# Tuning a minibinder against the alkaline shock family protein YloU

The target was YloU, an alkaline shock family protein from Actinomycetes, possibly represented here by a single domain: MTSAATELAGVTARPEATELPGATTIDERVVRRIAARAATEVAGVEPDVRVRAEVVGTGATLHVRLPVRYPSPVARVTDACRAHLIARTEALTGLTVPRVDIEVSAMVPEPPERRVR

The starting design was a minibinder of 71 residues: QLSAKEIAVHIQNDIRELLFKDGKWDRKKIKAFLRGEKAPGPNYRLAEFKDMSDEELDKLVDEAIEELNAQ

Here is the predicted structure of the unmutated complex.
């Protein structure tokens, strides 16, 4: 591997059509999609999760609208969701997530159902 | 959208310690919670009823408290 990982500092007459976007900026839409997917993986979270991400430097603040299954213990669901989406987002993007604001958009009643065996 | 009875169950099971003190349910805090106002309590805000009119919300709060007191 030629030191591409070593950040070759070339002084070139040619401008940088070759910038490495992952090294200088993270697209907030990528962060949003990662976090939204992670939130749906948490038990008690309904599928229609919406996330906004604000990336400043190496940090991201997440604003999450979370539909939660009733009668799940909502505080436990939101705690689990917060922990999980921080871990997944940091792992996949390299950003730090120091703050997650959660709004519960709905508490969704679940009909009794026997499909789970 | 949850009914007053379902809201009472949620409050009783999830956030009772924040809204019930000295043998009484705190109506002002319950209304603030249902409106989604920032409170020092739960680690989330509820947005389900944020667009409800004040009259509808007051009725819902009163019905929820009635359910809470019946339990």
């Amino acid at each position: 591997m030629t030191s591409a990982a070593t950040e070759l500092a070339g002084v070139t007459a040619r401008p940088e059509a070759t910038e490495l976007p992952g090294a200088t900026t993270i697209d907030e839409r990528v962060v949003r999609r990662i976090a939204a997917r992670a939130a749906t993986e948490v038990a008690g979270v309904e599928p229609d999760v919406r996330v906004r991400a604000e990336v400043v430097g190496t940090g991201a603040t997440l604003h999450v609208r979370l539909p939660v299954r009733y009668p799940s213990p909502v505080a436990r669901v939101t705690d689990a969701c917060r922990a999980h989406l921080i871990a997944r987002t940091e792992a996949l993007t390299g950003l730090t997530v120091p703050r997650v604001d959660i709004e519960v958009s709905a508490m969704v009643p679940e009909p009794p159902e026997r499909r789970v065996r | 959208q949850l009914s007053a009875k379902e809201i009472a169950v949620h409050i009783q099971n999830d956030i009772r310690e924040l809204l019930f003190k000295d043998g009484k349910w705190d109506r002002k805090k319950i209304k603030a919670f249902l409106r989604g106002e920032k409170a020092p309590g739960p680690n989330y805000r509820l947005a389900e009823f944020k667009d409800m009119s004040d009259e509808e919300l007051d009725k819902l709060v009163d019905e929820a408290i009635e359910e809470l007191n019946a339990q």

The site on the target included a strand running through Ile102, Glu103 and Val104, followed by Ser105, Ala106, Met107 and Pro109. Nearby lay the stretch from Tyr70 to Pro73 and a helix bearing Val74, Ala75, Thr78, Asp79 and Arg82. The binder approached it with its first helix and with a loop spanning residues 43 to 48.

All structures and binding outcomes here came from computation, and none was measured at the bench. Each design was made by mutating the best design so far and was then compared with it.

## The binder loop along the target strand

The first design, Pro42Leu + Glu48Leu, was predicted to improve binding. Binder position 42 had no lasting contact with the target as either residue. Glu48 had rested on the target's Ala106 and hydrogen bonded to the backbone of Met107, whereas Leu48 gave up that bond and packed against both residues. A nonpolar side chain plausibly suited this nonpolar patch, but the comparison could not divide the credit between the mutations. Both were carried forward.

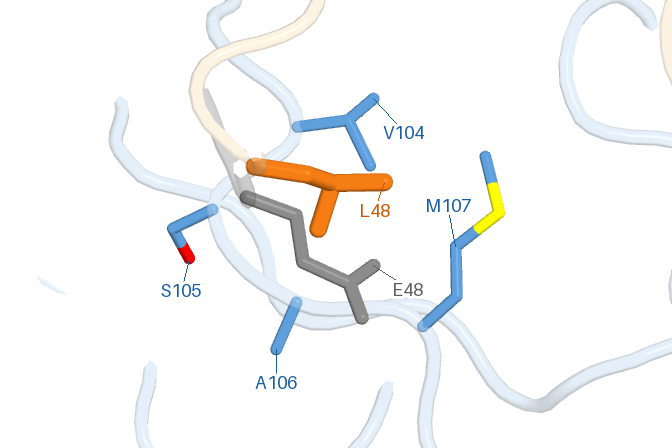
Glu48Leu beside target Val104, Ser105, Ala106 and Met107, with the old side chain in gray, the new one in orange and the target's residues in blue. Here and below, any dashes link polar atoms that lie close in one sampled model; a bond that most other predictions lack is treated as absent in the text.

Arg45Tyr was computed to be strongly unfavorable. The binder's Arg45 had paired its backbone with the target's Ile102 and Val104, as neighboring strands do in a sheet, while its side chain lay against Glu103. With tyrosine, the complex could not be modelled with confidence, so there were no reliable new contacts to inspect. Arginine stayed.

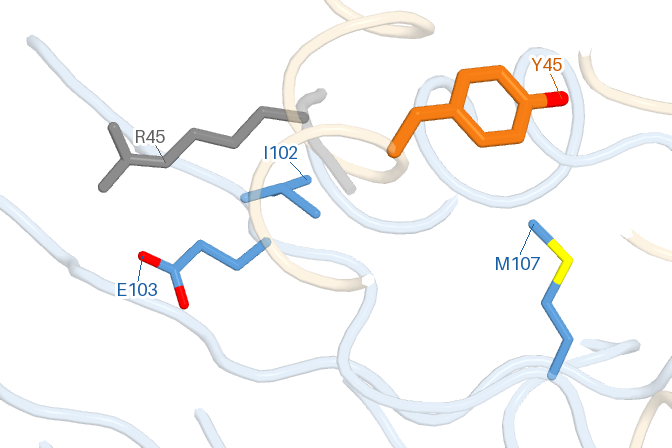
Arg45Tyr laid onto the earlier design's pose, near target Ile102, Glu103 and Met107.

## The first helix and the target's Tyr70

Glu6Thr gave a far better predicted binder. Glu6, in the binder's first helix, had packed on the target's Tyr70, which the shorter threonine only grazed. The gains appeared a helical turn away: binder His10 left the target's Val74, settled against Tyr70 and Pro71, and hydrogen bonded to the backbone of Ser72. The smaller side chain may have let the helix seat differently, a reminder that a mutation can act through its neighbors. This became the best design so far.

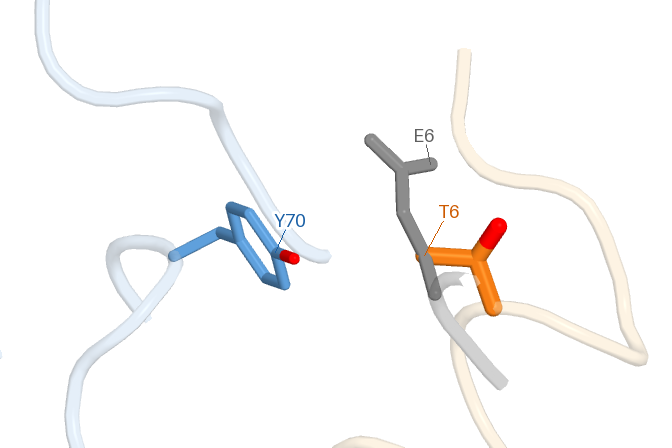
Glu6Thr beside the target's Tyr70.

## Positions 45 and 48 on the strand, and position 6 on the helix

Arg45Tyr, tried now alongside Thr6, was predicted to impair binding severely. Arginine's backbone pairing and its contact with the target's Glu103 again gave way to an uncertain pose. The change in the helix had not made tyrosine acceptable in the loop.

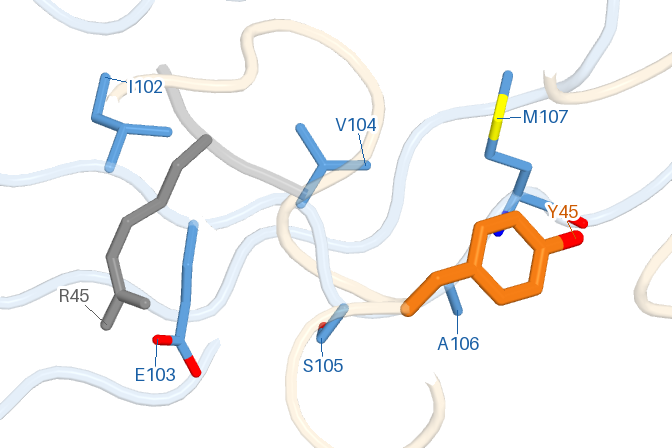
Arg45Tyr laid onto the earlier design's pose, with target residues Ile102 through Met107.

Arg45Leu also made a much poorer predicted binder, with no trustworthy placement on the target. Leucine is smaller than tyrosine, so the bulk of a ring was unlikely to be the whole problem. Both lack the positive charge and long, flexible reach that seemed to suit the target's acidic Glu103.

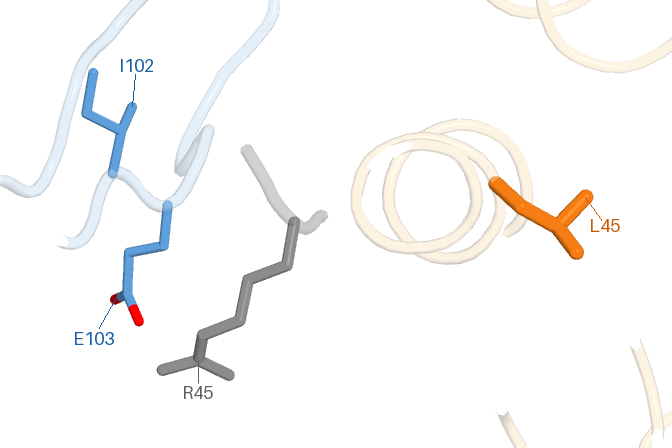
Arg45Leu laid onto the earlier design's pose, next to target Ile102 and Glu103.

The reversion Leu48Glu was computed to be highly unfavorable. Leu48 had covered the target's Ser105, Ala106 and Met107; glutamate kept the Ala106 contact and restored the hydrogen bond to the Met107 backbone. Farther off, binder Leu2 and His10 lost their packing on the target's Tyr70, and His10 moved from Pro71 back to Val74. This single mutation showed that leucine mattered in the presence of Thr6, perhaps because its packing helped position the whole binder.

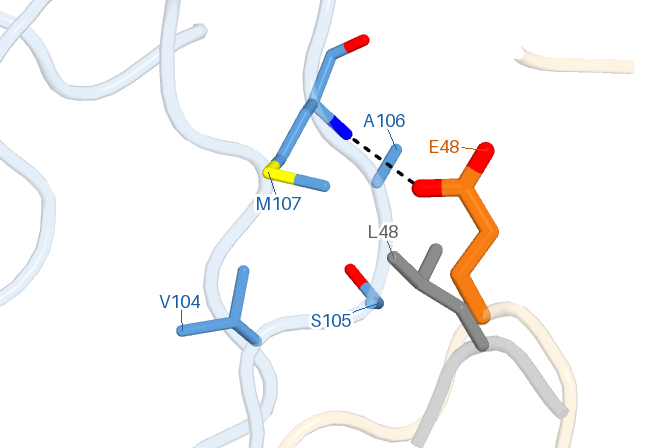
Leu48Glu beside target Val104, Ser105, Ala106 and Met107.

With Arg45Trp, predicted binding fell sharply. Tryptophan offers a broad surface for packing, but no charge to complement the target's Glu103. No dependable pose emerged to replace the one in which arginine had lain along the strand.

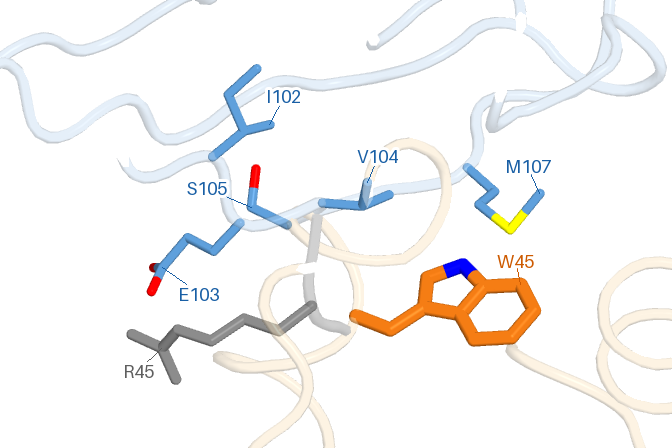
Arg45Trp laid onto the earlier design's pose, near target Ile102, Glu103, Val104, Ser105 and Met107.

Thr6Glu + Leu48Glu yielded a poorer predicted binder. Binder Glu6 again packed on the target's Tyr70 and made a backbone hydrogen bond with it, and Glu48 again traded broad packing for a bond to the Met107 backbone. Binder His10 lost its hold on the target's Tyr70, Pro71 and Ser72. The setback was smaller than for Leu48Glu alone, which suggested that the two positions did not act independently. Thr6 and Leu48 were retained.

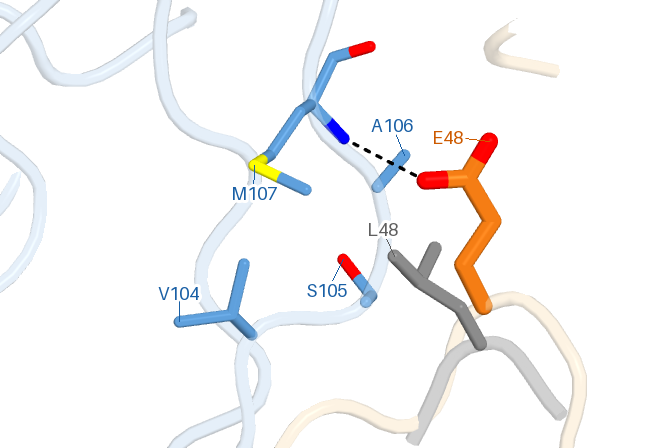
Leu48Glu, from the design that also carried Thr6Glu, beside target Val104, Ser105, Ala106 and Met107.

## The binder's N-terminus

Gln1Pro was predicted to improve binding. Neither residue held a steady contact with the target. Along the binder's first helix, Ile11 gained packing on the target's Met107, and Asp14 shifted its packing from Ala75 to Pro73. Proline restricts the backbone and may have altered how the chain led into the helix, but the contacts offered no direct explanation. Pro1 joined the best design so far.

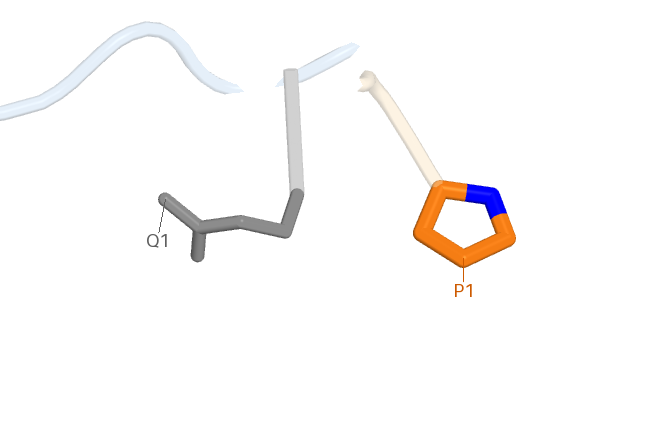
Gln1Pro with the old binder laid onto the new pose, and no target residue near enough to be drawn.

## Backbone pairing and polar contacts in the loop

Ala47Pro was computed to be unfavorable. Binder Ala47 had touched the target's Glu103 and formed a backbone hydrogen bond with Val104. Proline kept the touch but lost the bond, as expected of a residue with no amide hydrogen to donate. Binder Ile11 also slipped from the target's Met107 to Val74. Interrupting the strand pairing was the likely cost, and alanine was kept.

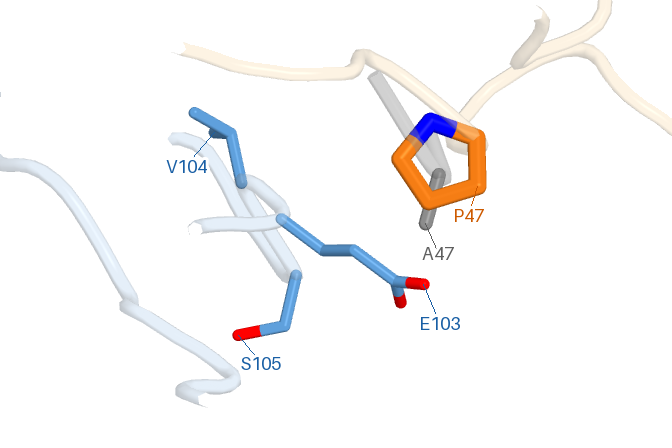
Ala47Pro beside target Glu103, Val104 and Ser105.

Arg45Phe was predicted to impair binding greatly, and its pose was unreliable. In the best design so far, Arg45 now formed a salt bridge with the target's Glu103, in addition to its packing and backbone bonds. Phenylalanine, tyrosine, leucine and tryptophan can all make backbone hydrogen bonds in principle, so their shared failure pointed to the side chain. Its charge pairing may have helped hold the loop in register.

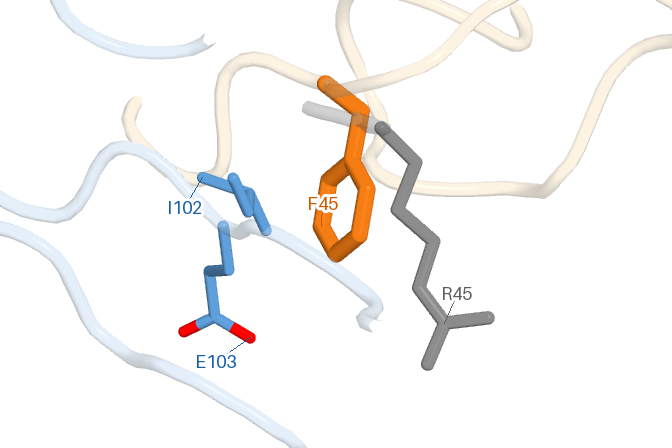
Arg45Phe laid onto the earlier design's pose, next to target Ile102 and Glu103.

Asn43Asp + Leu48Pro produced a far poorer predicted binder. Binder Asn43 had hydrogen bonded to the target's Thr78 and Asp79. Aspartate kept the Thr78 bond and gained a salt bridge with Arg82, but brought its negative charge close to Asp79. Meanwhile binder Pro48 reached only the target's Ser105, where leucine had also covered Ala106. Either charge repulsion or the stiffer, less well packed loop could have been responsible, and the new salt bridge did not rescue the design.

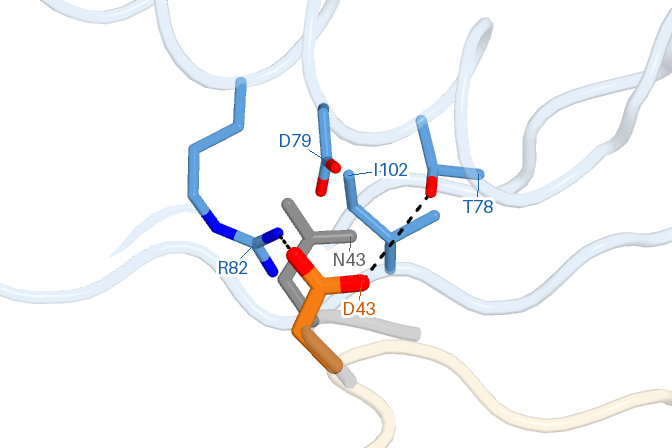
Asn43Asp among target Thr78, Asp79, Arg82 and Ile102.

## Helix and loop around the target's Met107

His10Tyr + Ile11Met was computed to be very unfavorable. Binder His10 had packed on the target's Tyr70, Pro71 and Met107 and bonded to the Ser72 backbone. Tyrosine lay on Val74 and Met107 without that bond, and binder Met11 lost the Met107 contact that isoleucine had made. Binder Leu2 and Ile7 came away from the target as well. The longer side chains may have unseated the helix, though neither was tested alone.

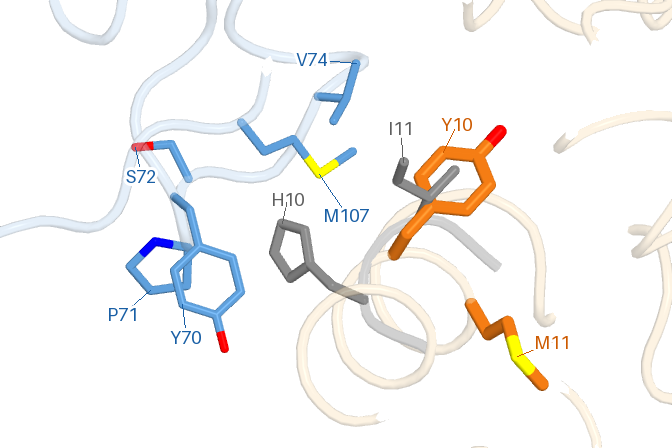
His10Tyr + Ile11Met near target Tyr70, Pro71, Ser72, Val74 and Met107.

For Lys38Arg + Leu46Phe, predicted binding was much weaker. Binder Lys38 had only brushed the target's Asp101, and arginine found no steady partner. Binder Leu46 had packed on the target's Val104, but phenylalanine lay on Met107 instead, while binder Ile7 lost that residue and Leu2 lost Tyr70 and Pro109. The ring might have competed with the helix for space, although the paired mutations left the cause open.

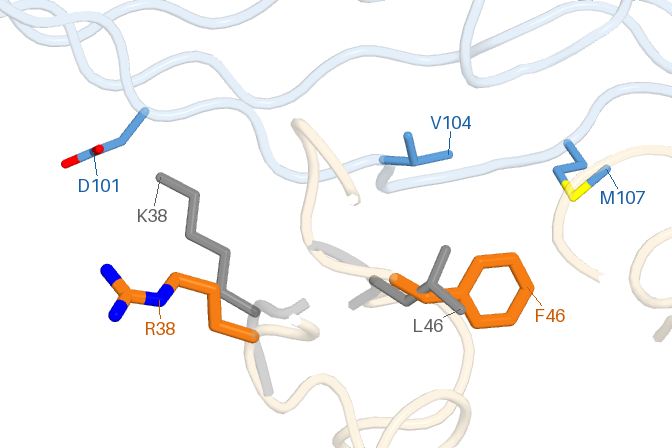
Lys38Arg + Leu46Phe with target Asp101, Val104 and Met107.

## The third helix, behind the interface

Asp54Glu left predicted binding essentially unchanged. This position in the binder's third helix made no sustained target contact before or after, and the mutation preserved its charge. With nothing gained, it was not carried forward.

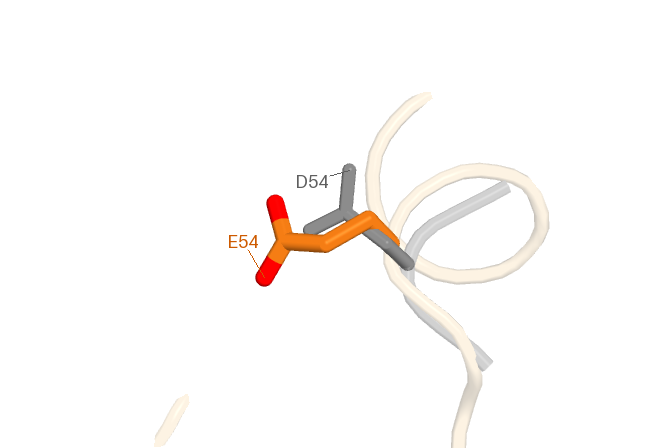
Asp54Glu, with no target residue close enough to be drawn.

Ala64Val was predicted to impair binding substantially. It too sat in the third helix, out of contact with the target, yet binder Leu2 lost the target's Tyr70 and Pro109, and binder Ile7 lost Met107. Valine is bulkier than alanine and less suited to helices, so it may have disturbed the binder's own fold. Local contacts with the target could not account for the result.

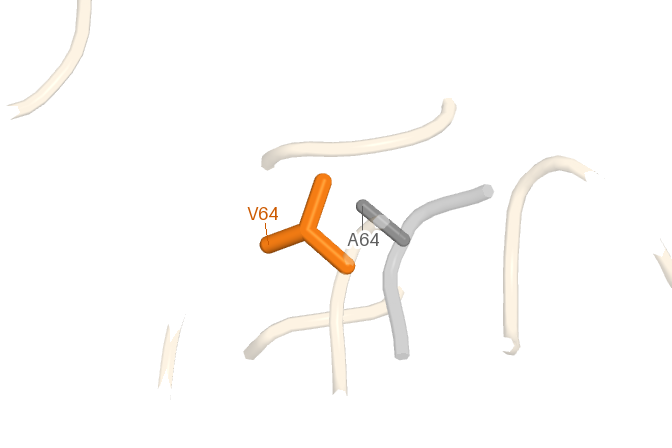
Ala64Val, with no target residue within drawing range.

## Side chains around the target's Val74

His10Gln resulted in a poorer predicted binder. Glutamine kept the hydrogen bond to the target's Ser72 backbone and added one to Val74, packing on Val74 and Met107. However, it left Tyr70 and Pro71, and binder Ile7 and Ile11 both lost the target's Met107. Like tyrosine before it, glutamine failed to reproduce histidine's seat, suggesting that the compact ring's fit mattered more than additional hydrogen bonding.

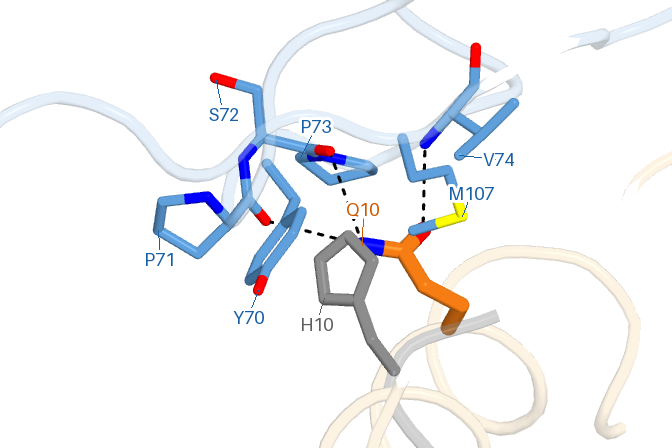
His10Gln among target Tyr70, Pro71, Ser72, Pro73, Val74 and Met107.

Tyr44Val + Leu48Phe was computed to be unfavorable. Binder Tyr44 had bridged the target's helix and strand, touching Val74, Ala75, Thr78, Ile102 and Val104. Valine reached only Thr78 and Ile102. Binder Phe48 spread wider than leucine had, from the target's Val104 to Met107. The emptied space at position 44 was a plausible cause, but the effect of phenylalanine could not be separated from it.

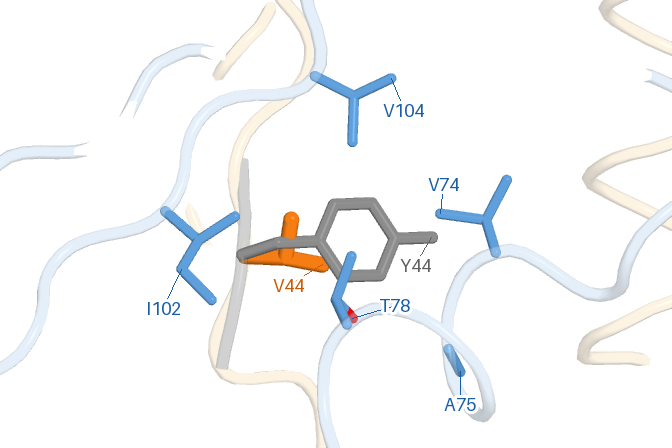
Tyr44Val against target Val74, Ala75, Thr78, Ile102 and Val104.

## The whole interface

The best design overall carried Gln1Pro + Glu6Thr + Pro42Leu + Glu48Leu. It was a far better predicted binder than the starting design, and its interface was modelled with confidence.

Its sequence was: PLSAKTIAVHIQNDIRELLFKDGKWDRKKIKAFLRGEKAPGLNYRLALFKDMSDEELDKLVDEAIEELNAQ

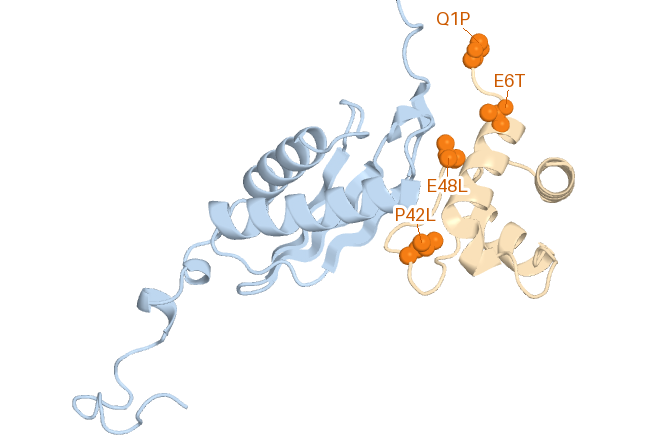
The whole final complex, with the target in pale blue, the binder in pale orange and the side chains that differ from the start as orange spheres.

Against this target, the predictions favored a binder loop that paired with the strand through the backbones of residues 45 and 47. Position 45 needed arginine, facing the target's Glu103, and position 47 a residue with a free amide hydrogen, such as alanine. Leucine at 48 suited the surface around the target's Ala106. Less directly, because their replacements came with other mutations, the predictions supported a neutral Asn43 beside the target's Asp79, a large aromatic Tyr44 between its helix and strand, and Leu46 on its Val104.

On the binder's first helix, they favored a small threonine at position 6 and histidine at 10, seated on the target's Tyr70, Pro71 and Ser72, with proline at the N-terminus. In the best model, Leu2, Ile7 and Ile11 added nonpolar packing, and Asp14 bonded to the backbone at the start of the target's helix.

The predictions argued against aromatic residues or leucine at binder position 45, proline at 47, glutamate at 48, glutamine at 10, and valine at 64, even though that last position never made steady contact with the target.